A binder for this site on a tetratricopeptide repeat protein from an unclassified Mesorhizobium had to cover nonpolar patches on helices while accommodating the acidic and basic side chains interspersed among them. The starting design was an antibody Fv. All structures and binding effects reported here came from computation rather than measurement.

Target: MGWALWEKNDCEAALTAMRKMSRIPSGAHRMVAGIHACLGNQREAKEALAVSLKDSPGDSISQQRKQWEKNYTAPGTLERWIGHMRFAGLPE

Starting Fv: VH: QVQLVQSGAEVKKPGASVKVSCKASGYTFTDYTITWVRQAPGQGLEWMGWIIPKVDFPNYAQRLQGRVTMTTDTSTSTAYMELRSLRSDDTAVYYCARPVGADFFSYDYGLDPWGQGTLVTVSS VL: DIQMTQSPSSLSASVGDRVTITCRASQSIRNRLNWYQQKPGKAPKLLISAASSLASGVPSRFSGSGSGTDFTLTISSLQPDDFATYYCQQYVSADDTFGQGTKLEIK

Binder residues are marked VH or VL and numbered sequentially along each chain; unmarked residues belong to the target. Each round modified the parent sequence, meaning the best design up to that point.

Round 1 introduced VH F105→L in CDR-H3, where the phenylalanine lay against L15, M18, R19 and V32 and made a backbone hydrogen bond to R19. The variant brought no predicted gain or loss and was not retained. Leucine kept the R19 interactions and exchanged the others for I24, while VL R30 gained a hydrogen bond to the G40 backbone. These changes may have offset one another.

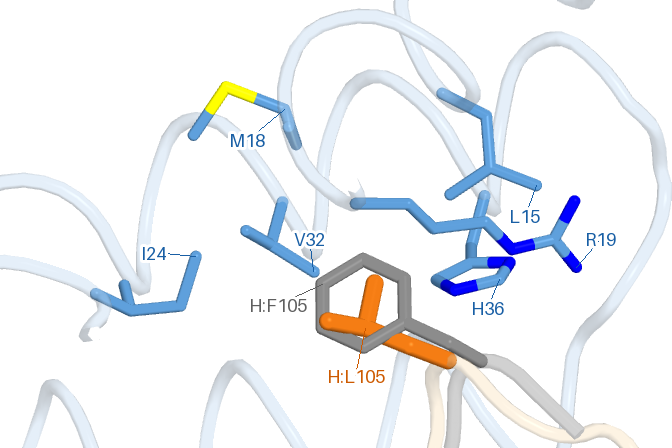
VH F105→L is shown with L15, M18, R19, I24, V32 and H36 (old side chain gray, new orange, target blue). Dashes in these pictures mark polar contacts in a single prediction; some don't hold up in repeat predictions, and the text doesn't count them.

Round 2 combined VH F104→E, VH F105→I and VH Y109→D. Besides the VH F105 contacts, this involved those of VH F104 (H29, V32, H36, E44, E47, A48) and VH Y109 (R43, E44, E47). Against the target, the variant showed a large loss in computed affinity. No reliable pose emerged. Carboxylates near E44 and E47 were plausibly repelled, although no substitution was isolated.

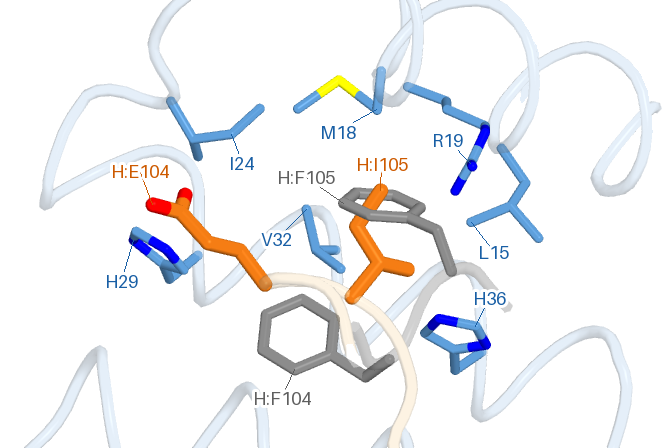
VH F104→E and VH F105→I are overlaid on the parent pose near L15, R19, H29, V32 and H36.

Round 3 made VH V55→I, VH F105→G and VL A94→W. The valine had touched A50, V51 and K54, the phenylalanine the patch around M18, and the alanine Q42 and K46. If tested, the variant was expected to fall far behind the parent sequence. It could not be placed confidently, leaving lost packing at the glycine and crowding by the larger residues as possible causes.

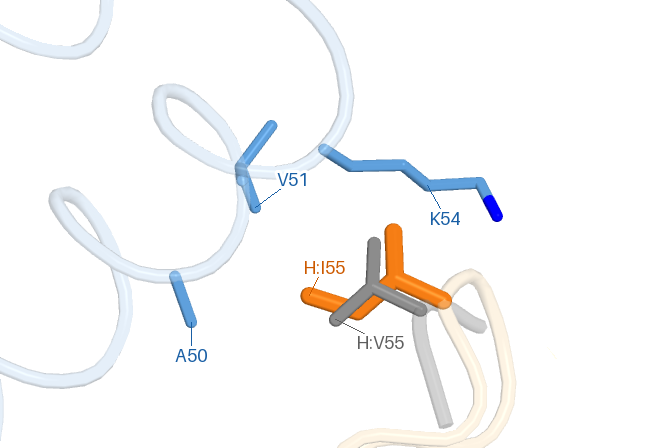
VH V55→I is shown beside A50, V51 and K54.

Round 4 examined VH Y109→N, replacing a tyrosine that rested on R43, E44 and E47 and hydrogen-bonded to E47. The variant was predicted to bind worse and was dropped. Asparagine only grazed R43 and E44, and VH Y107 lost its contact with E44. The short amide apparently lacked the reach and surface of the ring.

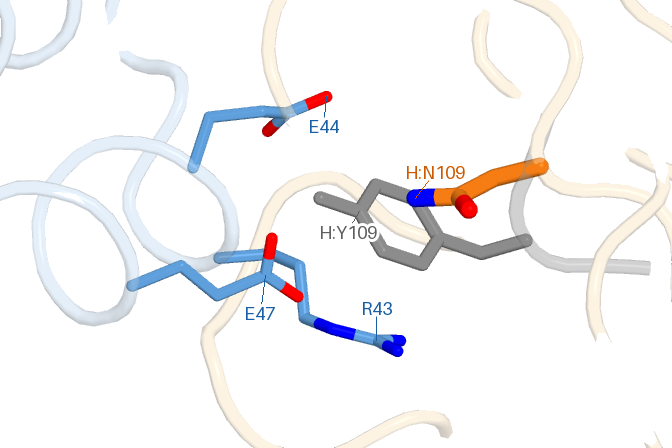
VH Y109→N is shown with R43, E44 and E47.

In round 5, VL R32→A replaced a CDR-L1 arginine that contacted N41 and formed a salt bridge with E44. Modelled affinity fell sharply. No dependable pose was obtained, but alanine cannot pair with E44, suggesting that the salt bridge was an anchor.

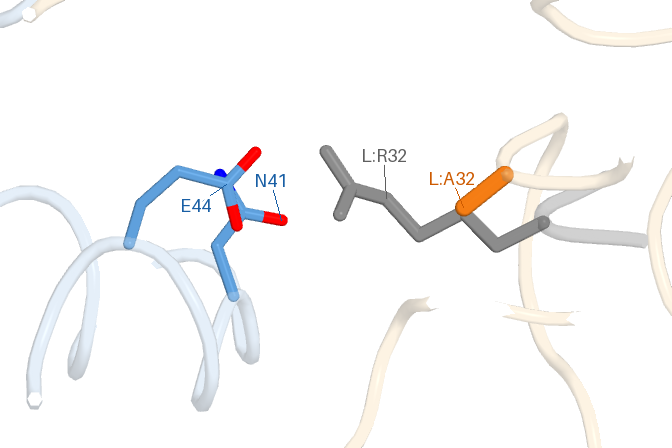
VL R32→A is shown near N41 and E44.

Round 6 joined VH N59→K, VH F105→L and VL Y91→S. The asparagine had hydrogen-bonded to K46, the phenylalanine had covered the M18 patch, and the tyrosine had brushed R43. The variant was expected to trail the parent sequence. Lysine touched K46 without the hydrogen bond, leucine contacted R19 and I24, and serine remained marginal. VH F57 also lost contact with K46, and VL R32 with N41. Since leucine alone had been neutral, the other substitutions or their combination were likelier causes.

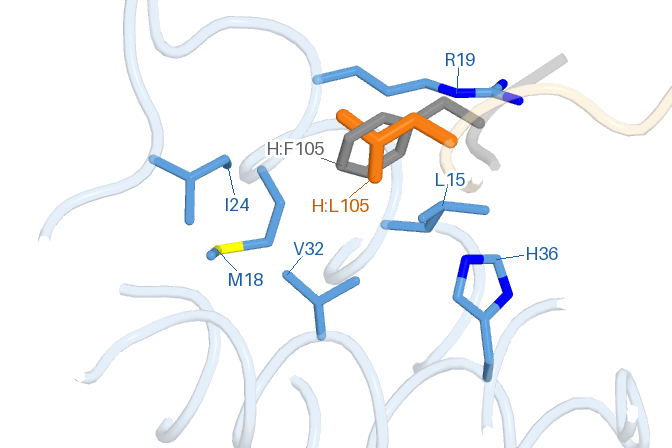
VH F105→L is shown among L15, M18, R19, I24, V32 and H36.

Round 7 introduced VL S93→E at a CDR-L3 serine in only glancing contact with Q42 and R43. The variant was predicted to bind far worse and was discarded. Its pose was uncertain, and the sparse contacts of the serine did not explain so large an effect.

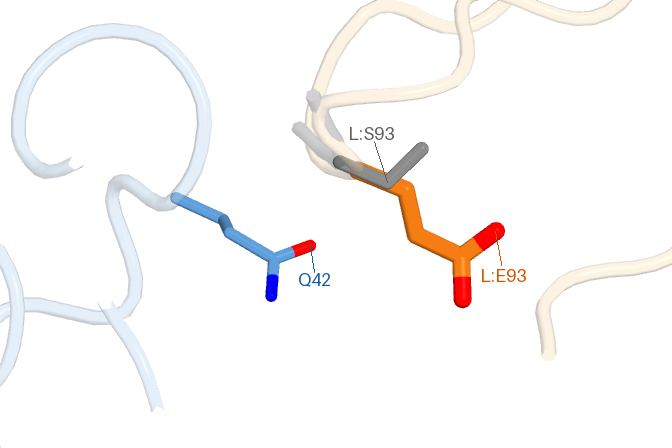
VL S93→E is shown next to Q42.

Round 8 made VH F104→M. The ring had nestled against H29, V32, E44, E47 and A48, with the backbone hydrogen-bonded to H36. Computed affinity was essentially unchanged, and the parent sequence stood. Methionine kept only the H36 bond and the A48 contact, implying that the broad aromatic surface was dispensable.

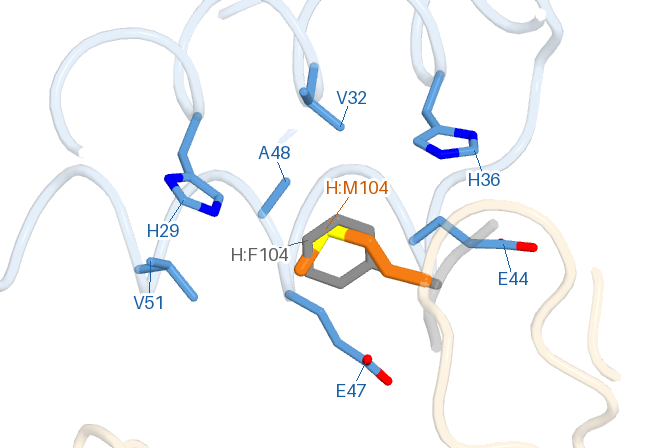
VH F104→M is shown with H29, V32, H36, E44, E47, A48 and V51.

In round 9, VL R30→F replaced an arginine hydrogen-bonded to N41. In a test, the variant was expected to finish behind the parent sequence. Phenylalanine merely skimmed L39 and G40, which was probably too little packing to repay the lost polar interaction.

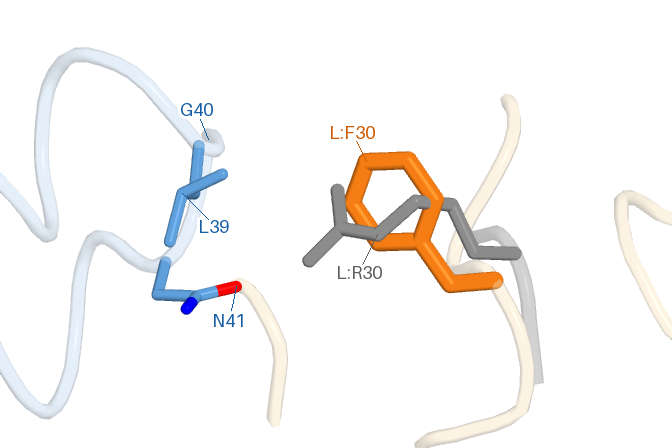
VL R30→F is shown beside L39, G40 and N41.

Round 10 examined VH F104→L, again replacing the ring that spanned H29, V32, E44, E47 and A48. The variant was predicted to bind better and became the parent sequence. Leucine preserved the backbone bond to H36 and the packing against E44, E47 and A48, giving up H29 and V32. Its compact, branched shape may have fitted more easily than the ring and more firmly than flexible methionine, though contacts alone did not explain the gain.

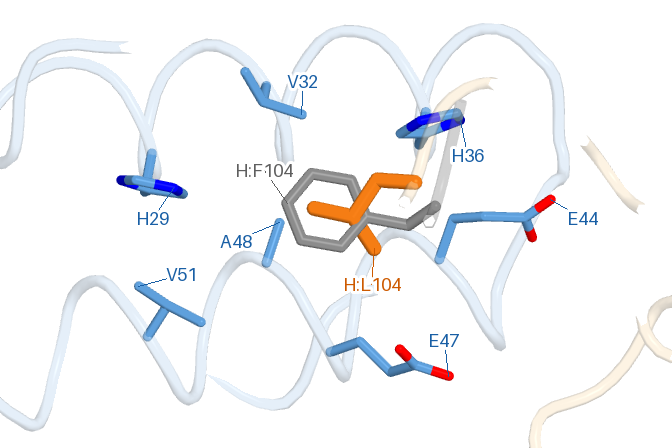
VH F104→L is shown with H29, V32, H36, E44, E47, A48 and V51.

Round 11 combined VH T33→Y, VH K54→W and VL V92→H. The threonine had hydrogen-bonded to R43, the lysine had no persistent target contact, and the valine had shared a main-chain hydrogen bond with Q42. The calculation gave a large loss in affinity, with no trustworthy pose. Added bulk near Q42 and R43 may have interfered, but the individual effects were inseparable.

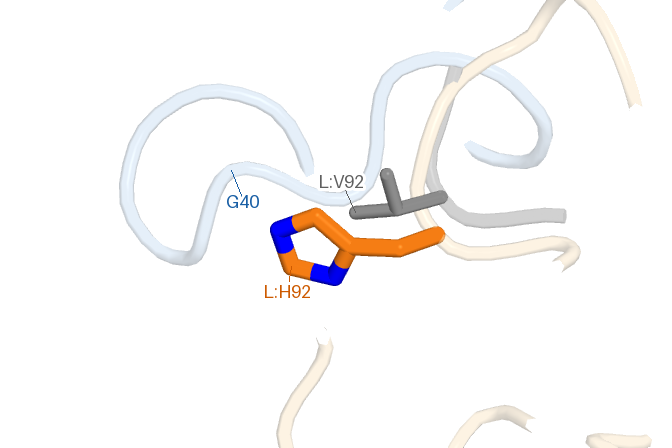
VL V92→H is shown near G40.

Round 12 made VL A55→Q at a CDR-L2 position without stable target contact. The variant was expected to come out level with the parent sequence and was not carried forward. Glutamine likewise made no lasting contact, consistent with a position outside the interface.

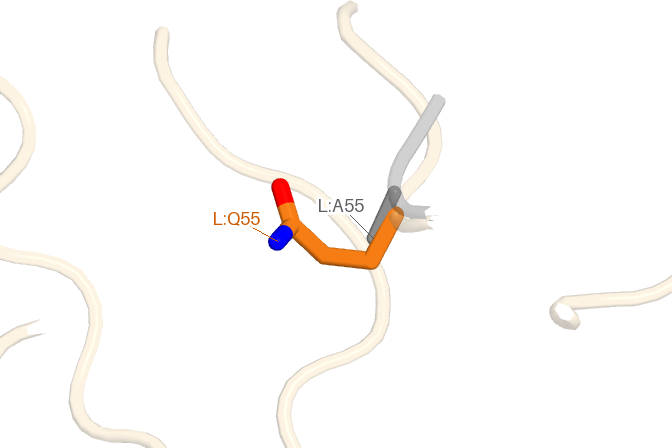
VL A55→Q is shown, with no target residue near enough to draw.

Round 13 introduced VH T33→R, VH N59→S and VL A94→T. The original residues had hydrogen-bonded to R43, K46 and Q42 respectively, the alanine through its backbone. The variant was dropped, with much weaker predicted binding. Its placement was unresolved; repulsion between the new arginine and R43 was one possible contributor.

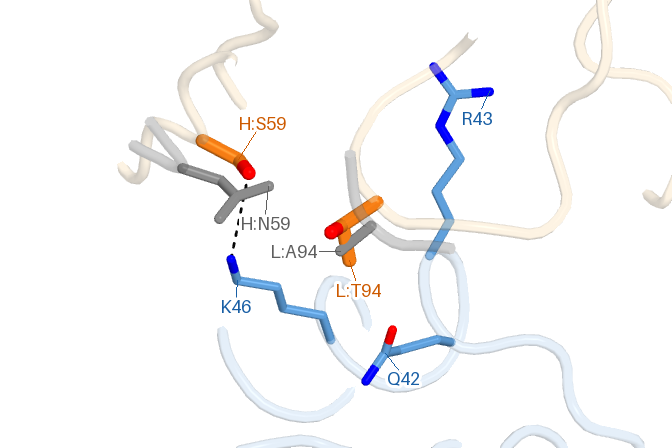
VL A94→T and VH N59→S are shown with Q42, R43 and K46.

Round 14 joined VH F105→L, VH Y107→P and VL S93→T. In the parent sequence, the phenylalanine covered L15, M18, R19, I24 and V32, the tyrosine met L15 and E44, and the serine grazed Q42 and R43. Against the target, the variant showed a gain in predicted affinity, and all three substitutions were carried forward. Leucine kept the phenylalanine's contacts except L15, proline lay against E44, and threonine remained peripheral. The salt bridge from VL D96 to R43 disappeared, as did the packing of VH N59 against K46 and VH L104 against E44. Contacts therefore did not account for the gain. Proline may have stiffened CDR-H3 favorably, but its effect was not isolated.

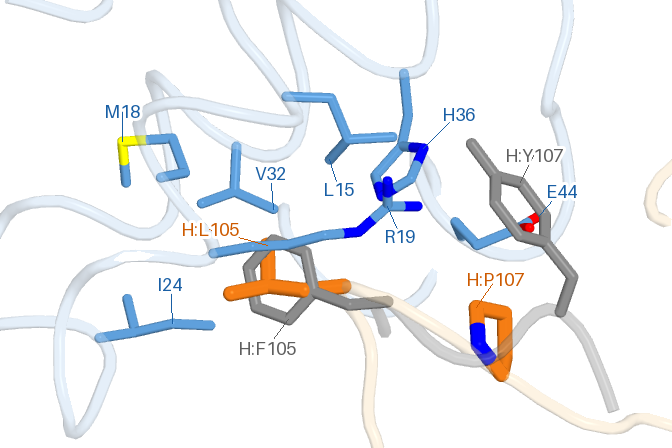
VH F105→L and VH Y107→P are shown with L15, M18, R19, I24, V32, H36 and E44.

In round 15, VL A94→P replaced an alanine that touched Q42 and made a backbone hydrogen bond to it. The variant was expected to test behind the parent sequence. Proline contacted Q42 and K46, and the VL D96 salt bridge returned, but the backbone bond was gone. Proline has no amide hydrogen to donate, which may explain the loss.

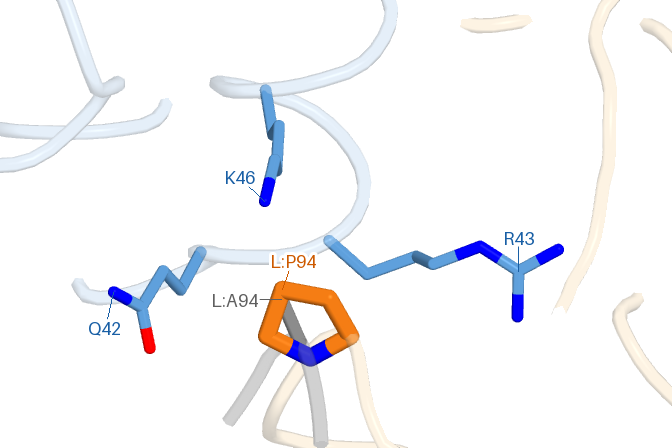
VL A94→P is shown beside Q42, R43 and K46.

Round 16 examined VH Y109→D alone, at the tyrosine lying across R43, E44 and E47. The variant was predicted to bind far worse and was rejected. No pose could be assigned with confidence. Aspartate probably forfeited packing, as asparagine had, while adding repulsion from the glutamates.

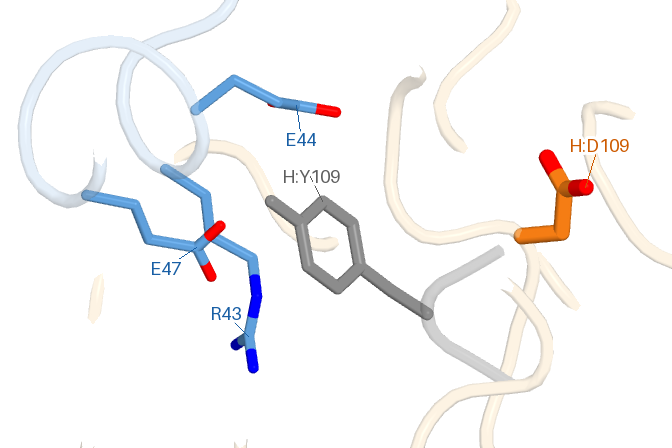
VH Y109→D is shown with R43, E44 and E47.

Round 17 made VL R32→S at the arginine that touched N41 and paired with E44. Computed affinity dropped steeply, and the binding geometry was undetermined. As with alanine, the likely deficit was a long, positively charged side chain able to reach E44.

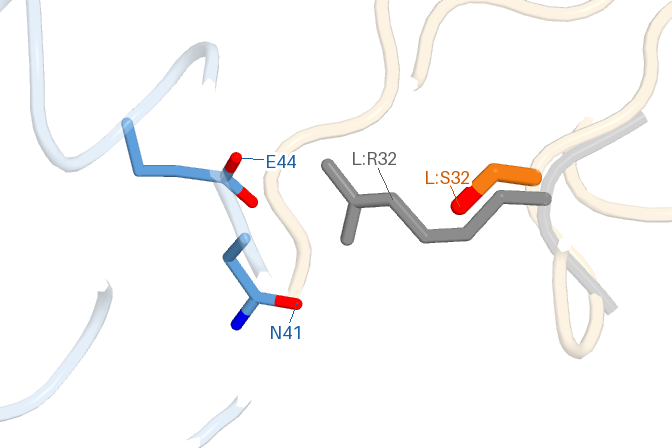
VL R32→S is overlaid on the parent pose near N41 and E44.

The best design overall came from round 14 and carried VH F104→L, VH F105→L, VH Y107→P and VL S93→T. It was predicted to bind better than the starting Fv, with moderate confidence in the modelled interface.

Final Fv: VH: QVQLVQSGAEVKKPGASVKVSCKASGYTFTDYTITWVRQAPGQGLEWMGWIIPKVDFPNYAQRLQGRVTMTTDTSTSTAYMELRSLRSDDTAVYYCARPVGADLLSPDYGLDPWGQGTLVTVSS VL: DIQMTQSPSSLSASVGDRVTITCRASQSIRNRLNWYQQKPGKAPKLLISAASSLASGVPSRFSGSGSGTDFTLTISSLQPDDFATYYCQQYVTADDTFGQGTKLEIK

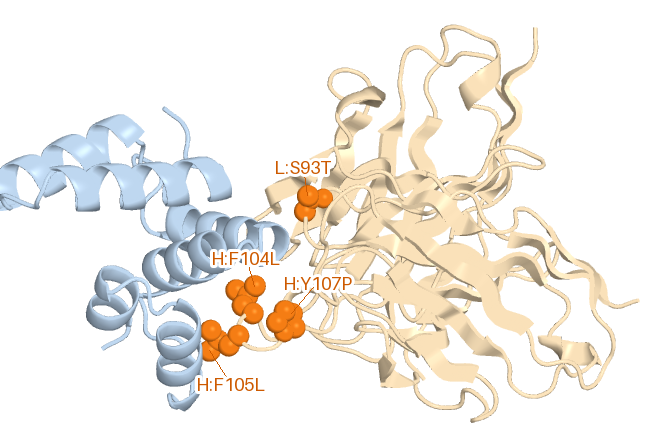
The final complex is shown with the target pale blue, the binder pale orange and the substituted side chains as orange spheres.

Overall, the predictions favored a binder that complemented the polar stretch from N41 to E47. The best-supported needs were arginine at VL 32 for E44, tyrosine at VH 109 for packing and a hydrogen bond to E47, a donor such as arginine at VL 30 for N41, and a VL 94 backbone free to bond with Q42. At VH 104 and VH 105 they favored nonpolar side chains, with backbone bonds to H36 and R19 intact. Leucine was the best residue tried at VH 104, whereas leucine at VH 105 was part of a gain only alongside VH P107 and VL T93.

VH T33 and VH N59 hydrogen-bonded to R43 and K46, and VH W50, VH I52, VH V55 and VH F57 covered the helix from R43 to K54, although none was varied alone. The predictions argued against acidic residues at VH 109 or VL 93, short side chains at VL 32 or VH 109, phenylalanine at VL 30 and proline at VL 94.